# Tuning a nanobody against a Y4mF family regulator

The target is a Y4mF family transcriptional regulator from Alteromonadales: MLLEAKDTKTIGRIAKIVRQQQELDQTTAGAFAGCGINFVSQFENGKPTVQLEKALNVLNALGIRVYLDIPDSVSSNKLTELTGQSNHE

The starting nanobody, numbered sequentially rather than by an antibody scheme: QVQLVESGGGLVQPGGSLRLSCAASGFTLNDYTSYWVRQAPGKGPEWLSHMKPYRNSAKYTDSVKGRFTISRDNAKNTLYLQMNSLKPDDTAVYYCVAKRLSGGITIYWGQGTQVTVSS

Computed backbone of the complex, before any changes:
Amino acid sequence: MLLEAKDTKTIGRIAKIVRQQQELDQTTAGAFAGCGINFVSQFENGKPTVQLEKALNVLNALGIRVYLDIPDSVSSNKLTELTGQSNHE
Amino acid sequence: QVQLVESGGGLVQPGGSLRLSCAASGFTLNDYTSYWVRQAPGKGPEWLSHMKPYRNSAKYTDSVKGRFTISRDNAKNTLYLQMNSLKPDDTAVYYCVAKRLSGGITIYWGQGTQVTVSS
């Protein structure tokens, strides 16, 4: 299921719901994401200044995949290089 | 050498049952929180169930509650997942995971066993 998440409150609330449905406490989720319980709590509460890398690690540890919906007007050549699907080898 | 080795996966029809095993070597499984995690193609990990050290109590995610049963045999150093009433949506690679927080964080993963539920 894909959800639009426009702010840290929405992303944090989604992460909390997914964690709780999987019966994981915050300490355990943090351990699998490589961060402490205080970070997980702050992130889930929507703190706007959290470190992005740690937030992504928590989402990934919970099984939440993150996608960026790129405007169609953007050239795909440089983006394809980042994904490693370039034909330019 | 530390290992977790899953077995018991395979092809089963909807409504069928399988029992997965996870044999631990190189450490005592009862000292760890033991998990079953699955990953379907194109999806992230789903944490299904766990048992805490030195306890027989278990927790389950809602999607498997009542259908799956986690257990641990300390004499065999082995974790089990009894899976009943299997559905096509249960098709995934199943992993066992052992975690301990004492003296730092230690996490071991098995290599996984494929479960396919199909007509």
């Amino acid at each position: 299921m894909l959800l639009e998440a426009k702010d840290t409150k929405t992303i944090g609330r989604i992460a909390k719901i997914v964690r709780q449905q999987q019966e994981l406490d915050q300490t355990t989720a943090g351990a699998f994401a490589g961060c402490g319980i205080n970070f997980v709590s702050q992130f889930e509460n929507g703190k706007p200044t959290v470190q992005l890398e740690k937030a992504l690690n928590v989402l990934n540890a919970l099984g939440i995949r993150v996608y960026l919906d790129i405007p169609d007007s953007v050239s795909s050549n440089k983006l394809t290089e980042l994904t490693g699907q370039s034909n330019h080898e | 050498q530390v290992q977790l080795v899953e077995s018991g996966g395979g092809l089963v029809q909807p409504g069928g049952s399988l029992r997965l095993s996870c044999a631990a070597s190189g450490f005592t499984l009862n000292d760890y929180t033991s998990y079953w995690v699955r990953q379907a193609p194109g999806k992230g990990p789903e944490w299904l169930s766990h048992m805490k050290p030195y306890r027989n109590s278990a927790k389950y995610t809602d999607s498997v509650k009542g259908r799956f049963t986690i257990s641990r045999d300390n004499a065999k150093n082995t974790l089990y997942l009894q899976m009943n009433s299997l559905k096509p949506d249960d098709t995934a690679v199943y992993y066992c995971v052992a975690k301990r927080l004492s003296g730092g964080i230690t996490i071991y993963w098995g290599q996984g066993t494929q479960v396919t539920v199909s007509s």

Every structure and binding outcome here is a computed prediction, with no experimental measurement behind it.

## Design 1: Y35R and I107V

The Y35R, I107V form of the binder is predicted to grip the target less tightly than the start. An aromatic ring in CDR1 becomes a positive charge, and a CDR3 side chain loses a carbon. Neither version docks convincingly, so contacts cannot explain the difference. The start remains the incumbent, our best design so far.

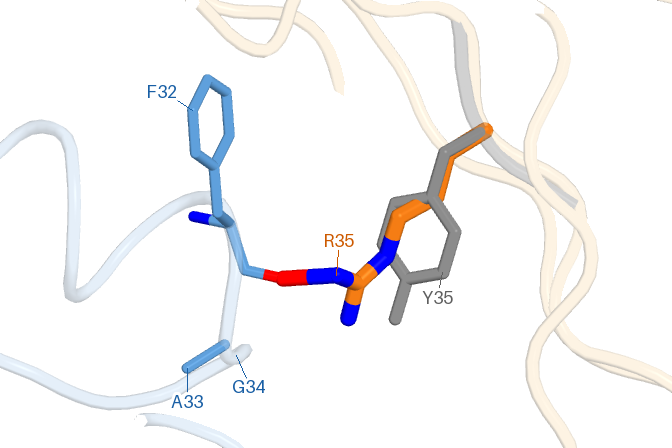
Y35R near target F32, A33 and G34, with the old side chain (gray) overlaid on the pose of the new (orange) and target residues in blue. Here and below, any dashes link polar atoms that lie close in one sampled model; a bond that most other predictions lack is treated as absent in the text.

## Design 2: K59I and K99S

After K59I and K99S, the binder is predicted to bind tighter. With two positive charges gone, it settles into a definite position: I59 in CDR2 rests against target E23, and S99 in CDR3 just grazes target F32. Neither swap can claim the credit alone, and both carry forward in the new incumbent.

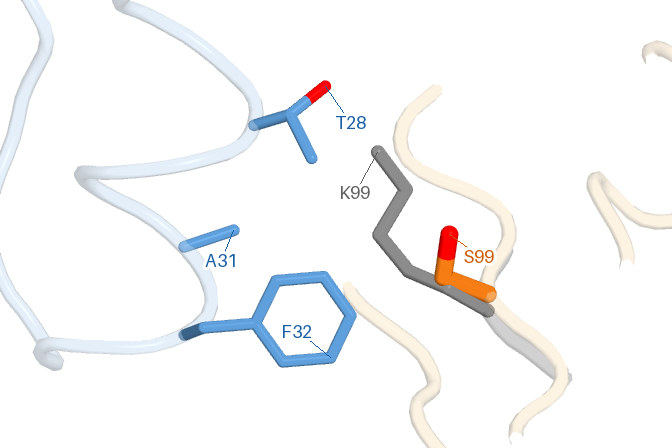
K99S beside target T28, A31 and F32.

## Design 3: I107V

I107V leaves the nanobody a much weaker binder in the prediction. In the incumbent, I107 lies against target A31 and F32; with valine, no reliable docking remains. That suggests this hydrophobic contact needs isoleucine's extra reach.

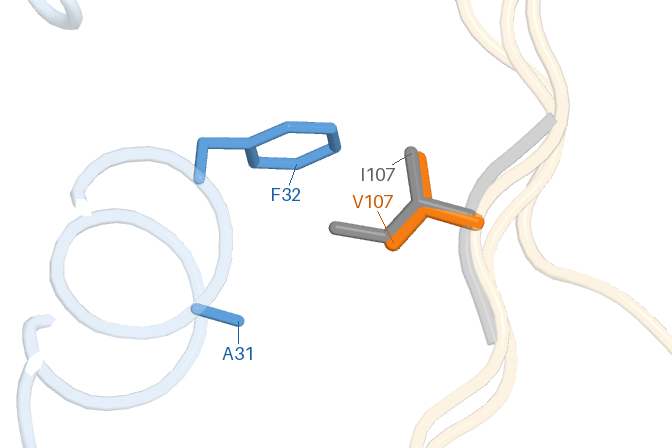
I107V overlaid on the earlier pose, by target A31 and F32.

## Design 4: Y35K and V97T

As a result of Y35K and V97T, much of the predicted affinity is lost. Binder Y35 had touched target T28 and F32, and V97 in CDR3 also met F32. The variant has no settled placement, plausibly because a charge and a hydroxyl make poor partners for a phenyl ring.

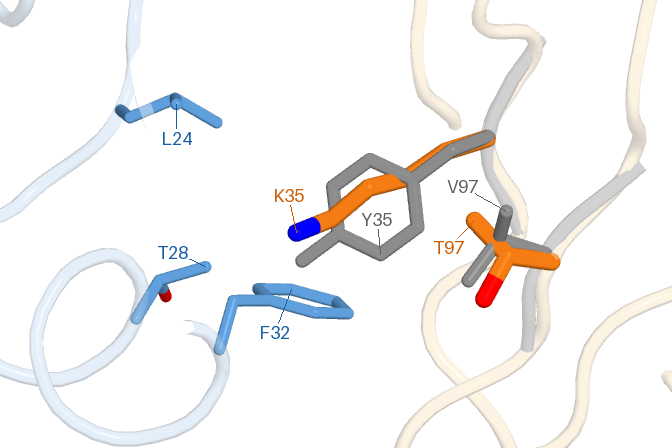
Y35K and V97T on the earlier pose, with target L24, T28 and F32.

## Design 5: Y35F

The Y35F form is predicted to grip the target far less tightly. Only a hydroxyl leaves the ring that met target T28 and F32, yet the binder's position becomes uncertain. The contacts do not show why so small a change costs so much.

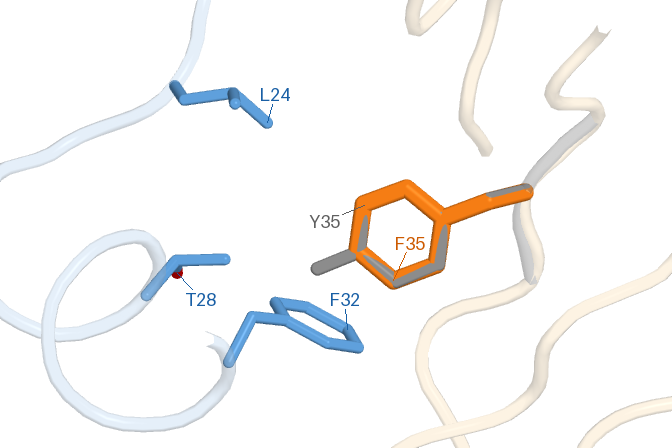
Y35F on the earlier pose, near target L24, T28 and F32.

## Design 6: I59K and S99R

After I59K and S99R, the binder is expected to bind far more loosely. Positive charges return to the positions facing target E23 and F32, and the docking is unresolved, as it was at the start. Arginine may suit the surroundings of F32 poorly, though this pair does not isolate it.

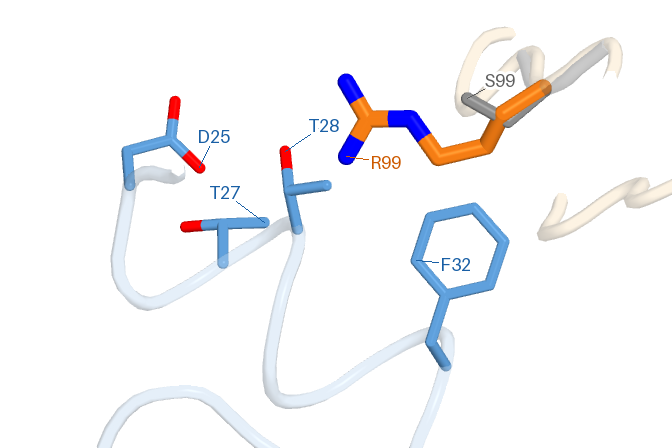
S99R on the earlier pose, among target D25, T27, T28 and F32.

## Design 7: H50R

H50R leaves a much weaker predicted binder. H50 in CDR2 sits against target E23, so arginine might seem a natural salt-bridge partner. Instead, no dependable complex emerges, perhaps because the longer side chain cannot fit where the compact ring did.

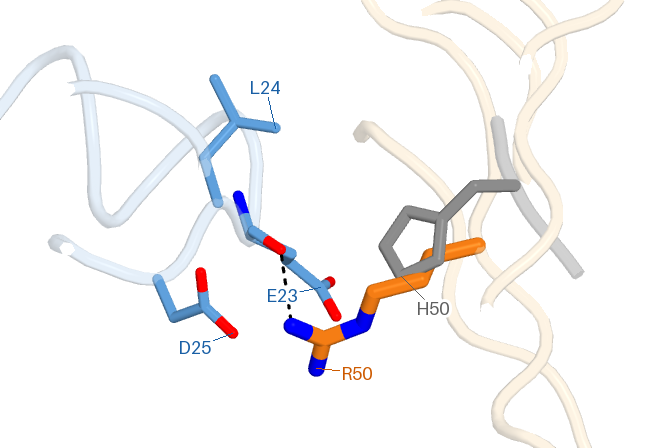
H50R with target E23, L24 and D25.

## Design 8: S34N and I107Y

As a result of S34N and I107Y, computed affinity falls steeply. Binder S34 had no lasting target contact, whereas I107 leaned on target A31 and F32. The variant finds no clear seat. Tyrosine may be too bulky there, but the asparagine could also disturb CDR1.

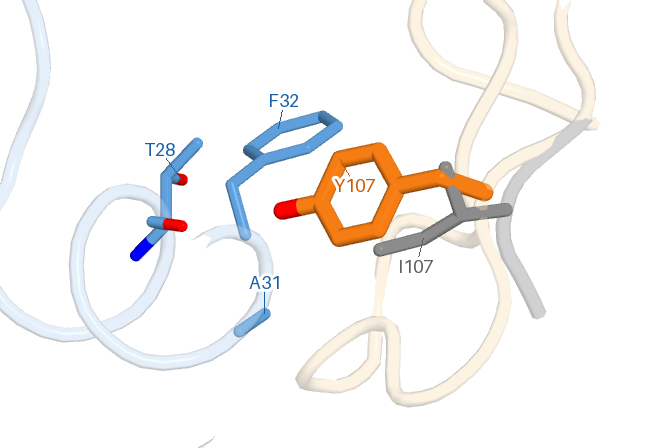
I107Y on the earlier pose, beside target T28, A31 and F32.

## Design 9: V97Y and S99F

The V97Y, S99F form grips far less tightly in the prediction. Binder V97 had pressed against target F32 while S99 only brushed it. Aromatic rings can pair well, but adding two around the same phenylalanine may overcrowd it, and the docking becomes unreliable.

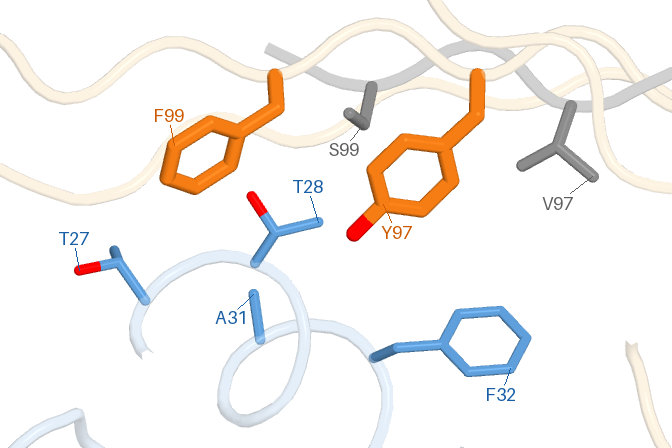
V97Y and S99F with target T27, T28, A31 and F32.

## Design 10: H50Q, I59L and S99T

After H50Q, I59L and S99T, the binder is predicted to bind much more loosely. These modest swaps reshape both side chains touching target E23, plus the one skimming target F32. No trustworthy arrangement remains to show which matters most.

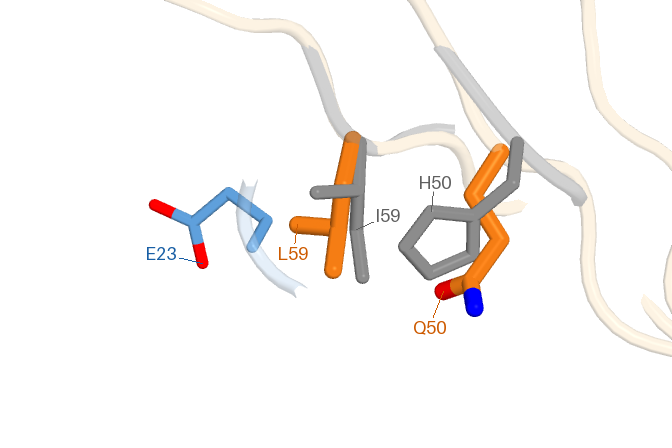
H50Q and I59L on the earlier pose, around target E23.

## Design 11: S99D

S99D is expected to leave a far weaker binder. Serine's faint contact with target F32 gives way to an uncertain placement. A likely reason is that aspartate must shed water to approach the ring, which offers its charge little in return.

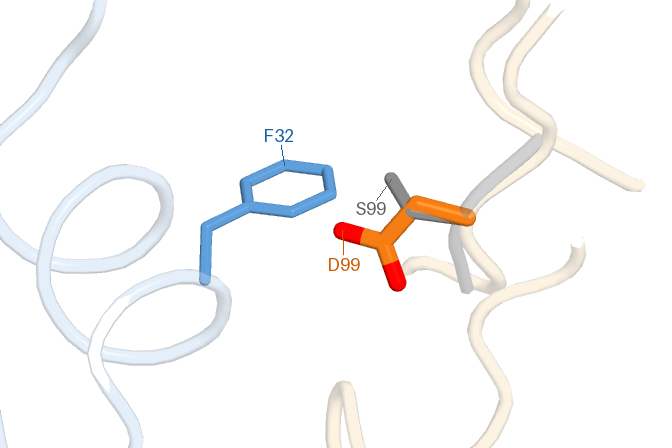
S99D on the earlier pose, next to target F32.

## Design 12: I59E and L101I

As a result of I59E and L101I, a great deal of modelled affinity is lost, along with any clear docking. Binder I59 had met target E23, where glutamate could bring charge repulsion. L101 in CDR3 had covered target T27 and T28, and isoleucine's different branching may fit them less well. Either swap could be responsible.

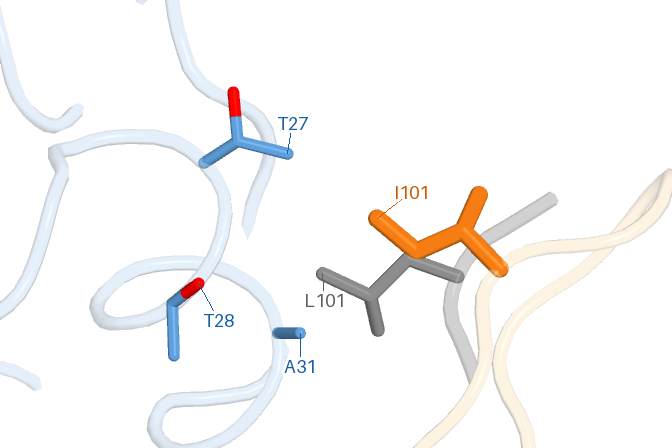
L101I on the earlier pose, by target T27, T28 and A31.

## Design 13: S99L

The S99L form is predicted to grip the target far more tightly. Where serine hardly reached target F32, leucine nestles against both T28 and F32. It probably fills a gap along this target helix, burying nonpolar surface without introducing a charge. This single swap earns the credit, and the incumbent now carries I59 and L99.

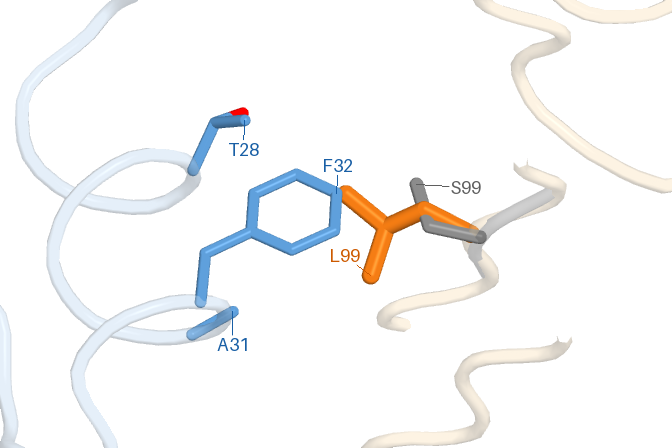
S99L alongside target T28, A31 and F32.

## Design 14: H50N and L99E

After H50N and L99E, the binder is expected to bind far more loosely. It gives up the histidine against target E23 and the leucine against target T28 and F32, and can no longer be placed reliably. The result echoes S99D, although H50N may share the blame.

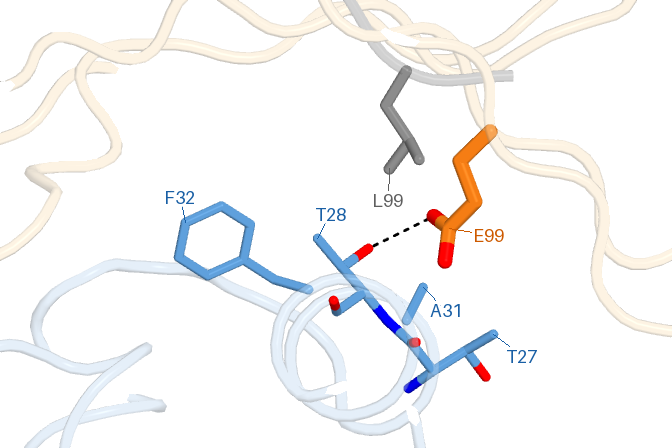
L99E near target T27, T28, A31 and F32.

## Design 15: H50N, I59N and V97L

H50N, I59N and V97L leave a much weaker predicted binder. It still docks: N50 hydrogen-bonds to the backbone of target E23, N59 touches that same residue, and L97 keeps valine's contact with target F32. Meanwhile, binder Y35 loses target F32 and picks up L24. That rearrangement may be costly, and gaining a hydrogen bond evidently does not guarantee a better design.

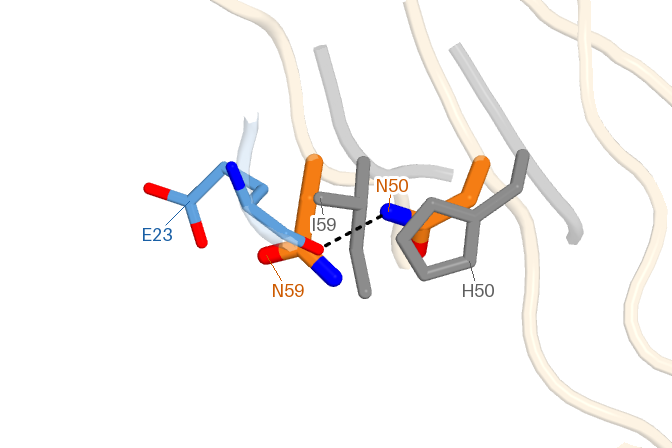
H50N and I59N around target E23.

## Design 16: Y35F, I59K and G104P

As a result of Y35F, I59K and G104P, predicted affinity is gained. The incumbent's Y35 touched only target F32, whereas F35 spans L24, T28 and F32. Binder K59 keeps the contact with target E23, and the unchanged binder K52 gains a salt bridge to target D25. Like the glycine before it, P104 makes no persistent contact, though it might stiffen CDR3.

Y35F alone fared badly in design 5, so its effect may depend on L99 or on the accompanying swaps. None of the three is isolated here, and all carry forward.

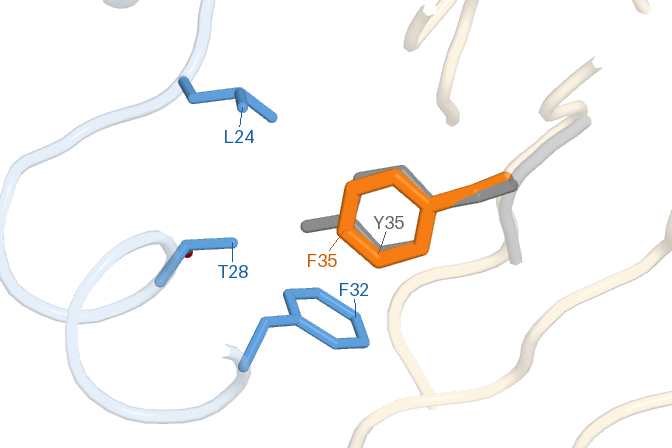
Y35F among target L24, T28 and F32.

## What this target wants

Design 16 is the best overall, with a confidently modelled interface and far stronger predicted binding than the start. Since position 59 is lysine again, its net swaps are Y35F, K99L and G104P.

Its sequence: QVQLVESGGGLVQPGGSLRLSCAASGFTLNDYTSFWVRQAPGKGPEWLSHMKPYRNSAKYTDSVKGRFTISRDNAKNTLYLQMNSLKPDDTAVYYCVALRLSGPITIYWGQGTQVTVSS

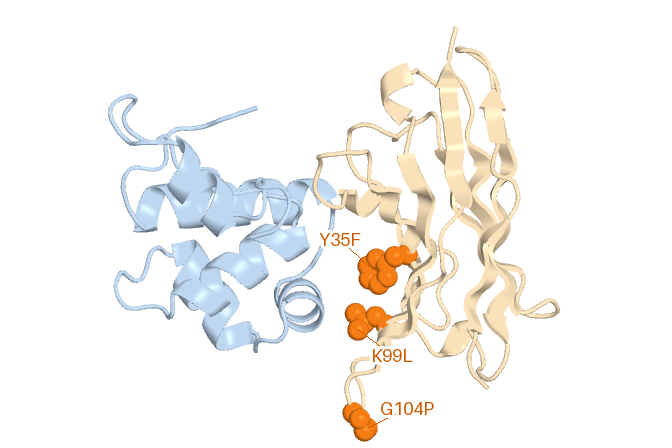
The whole final complex, with the target pale blue, the binder pale orange and the side chains changed by Y35F, K99L and G104P as orange spheres.

Above all, the predictions favor a fitted hydrophobic cradle for target F32, built from binder F35, V97, L99 and I107 together with framework W47 and W109. The clearest preferences are leucine over serine or aspartate at 99, and isoleucine over valine at 107. The better designs also keep valine at 97 and an aromatic ring at 35, with the choice of ring depending on context. Binder L101 and I105 extend this patch to target T27 and A31.

Along the target's acidic loop, the predictions favor keeping binder H50 against E23, with binder K52 pairing with D25. Position 59 can hold isoleucine or lysine in a suitable background. The framework contributes too: G42, W47 and T61 form hydrogen bonds to the target, and P45 rests against target G63.

The swaps to avoid, on these predictions, are those that put charge near target F32, crowd it with extra aromatic rings, or place arginine at binder position 50 simply because an acid is nearby.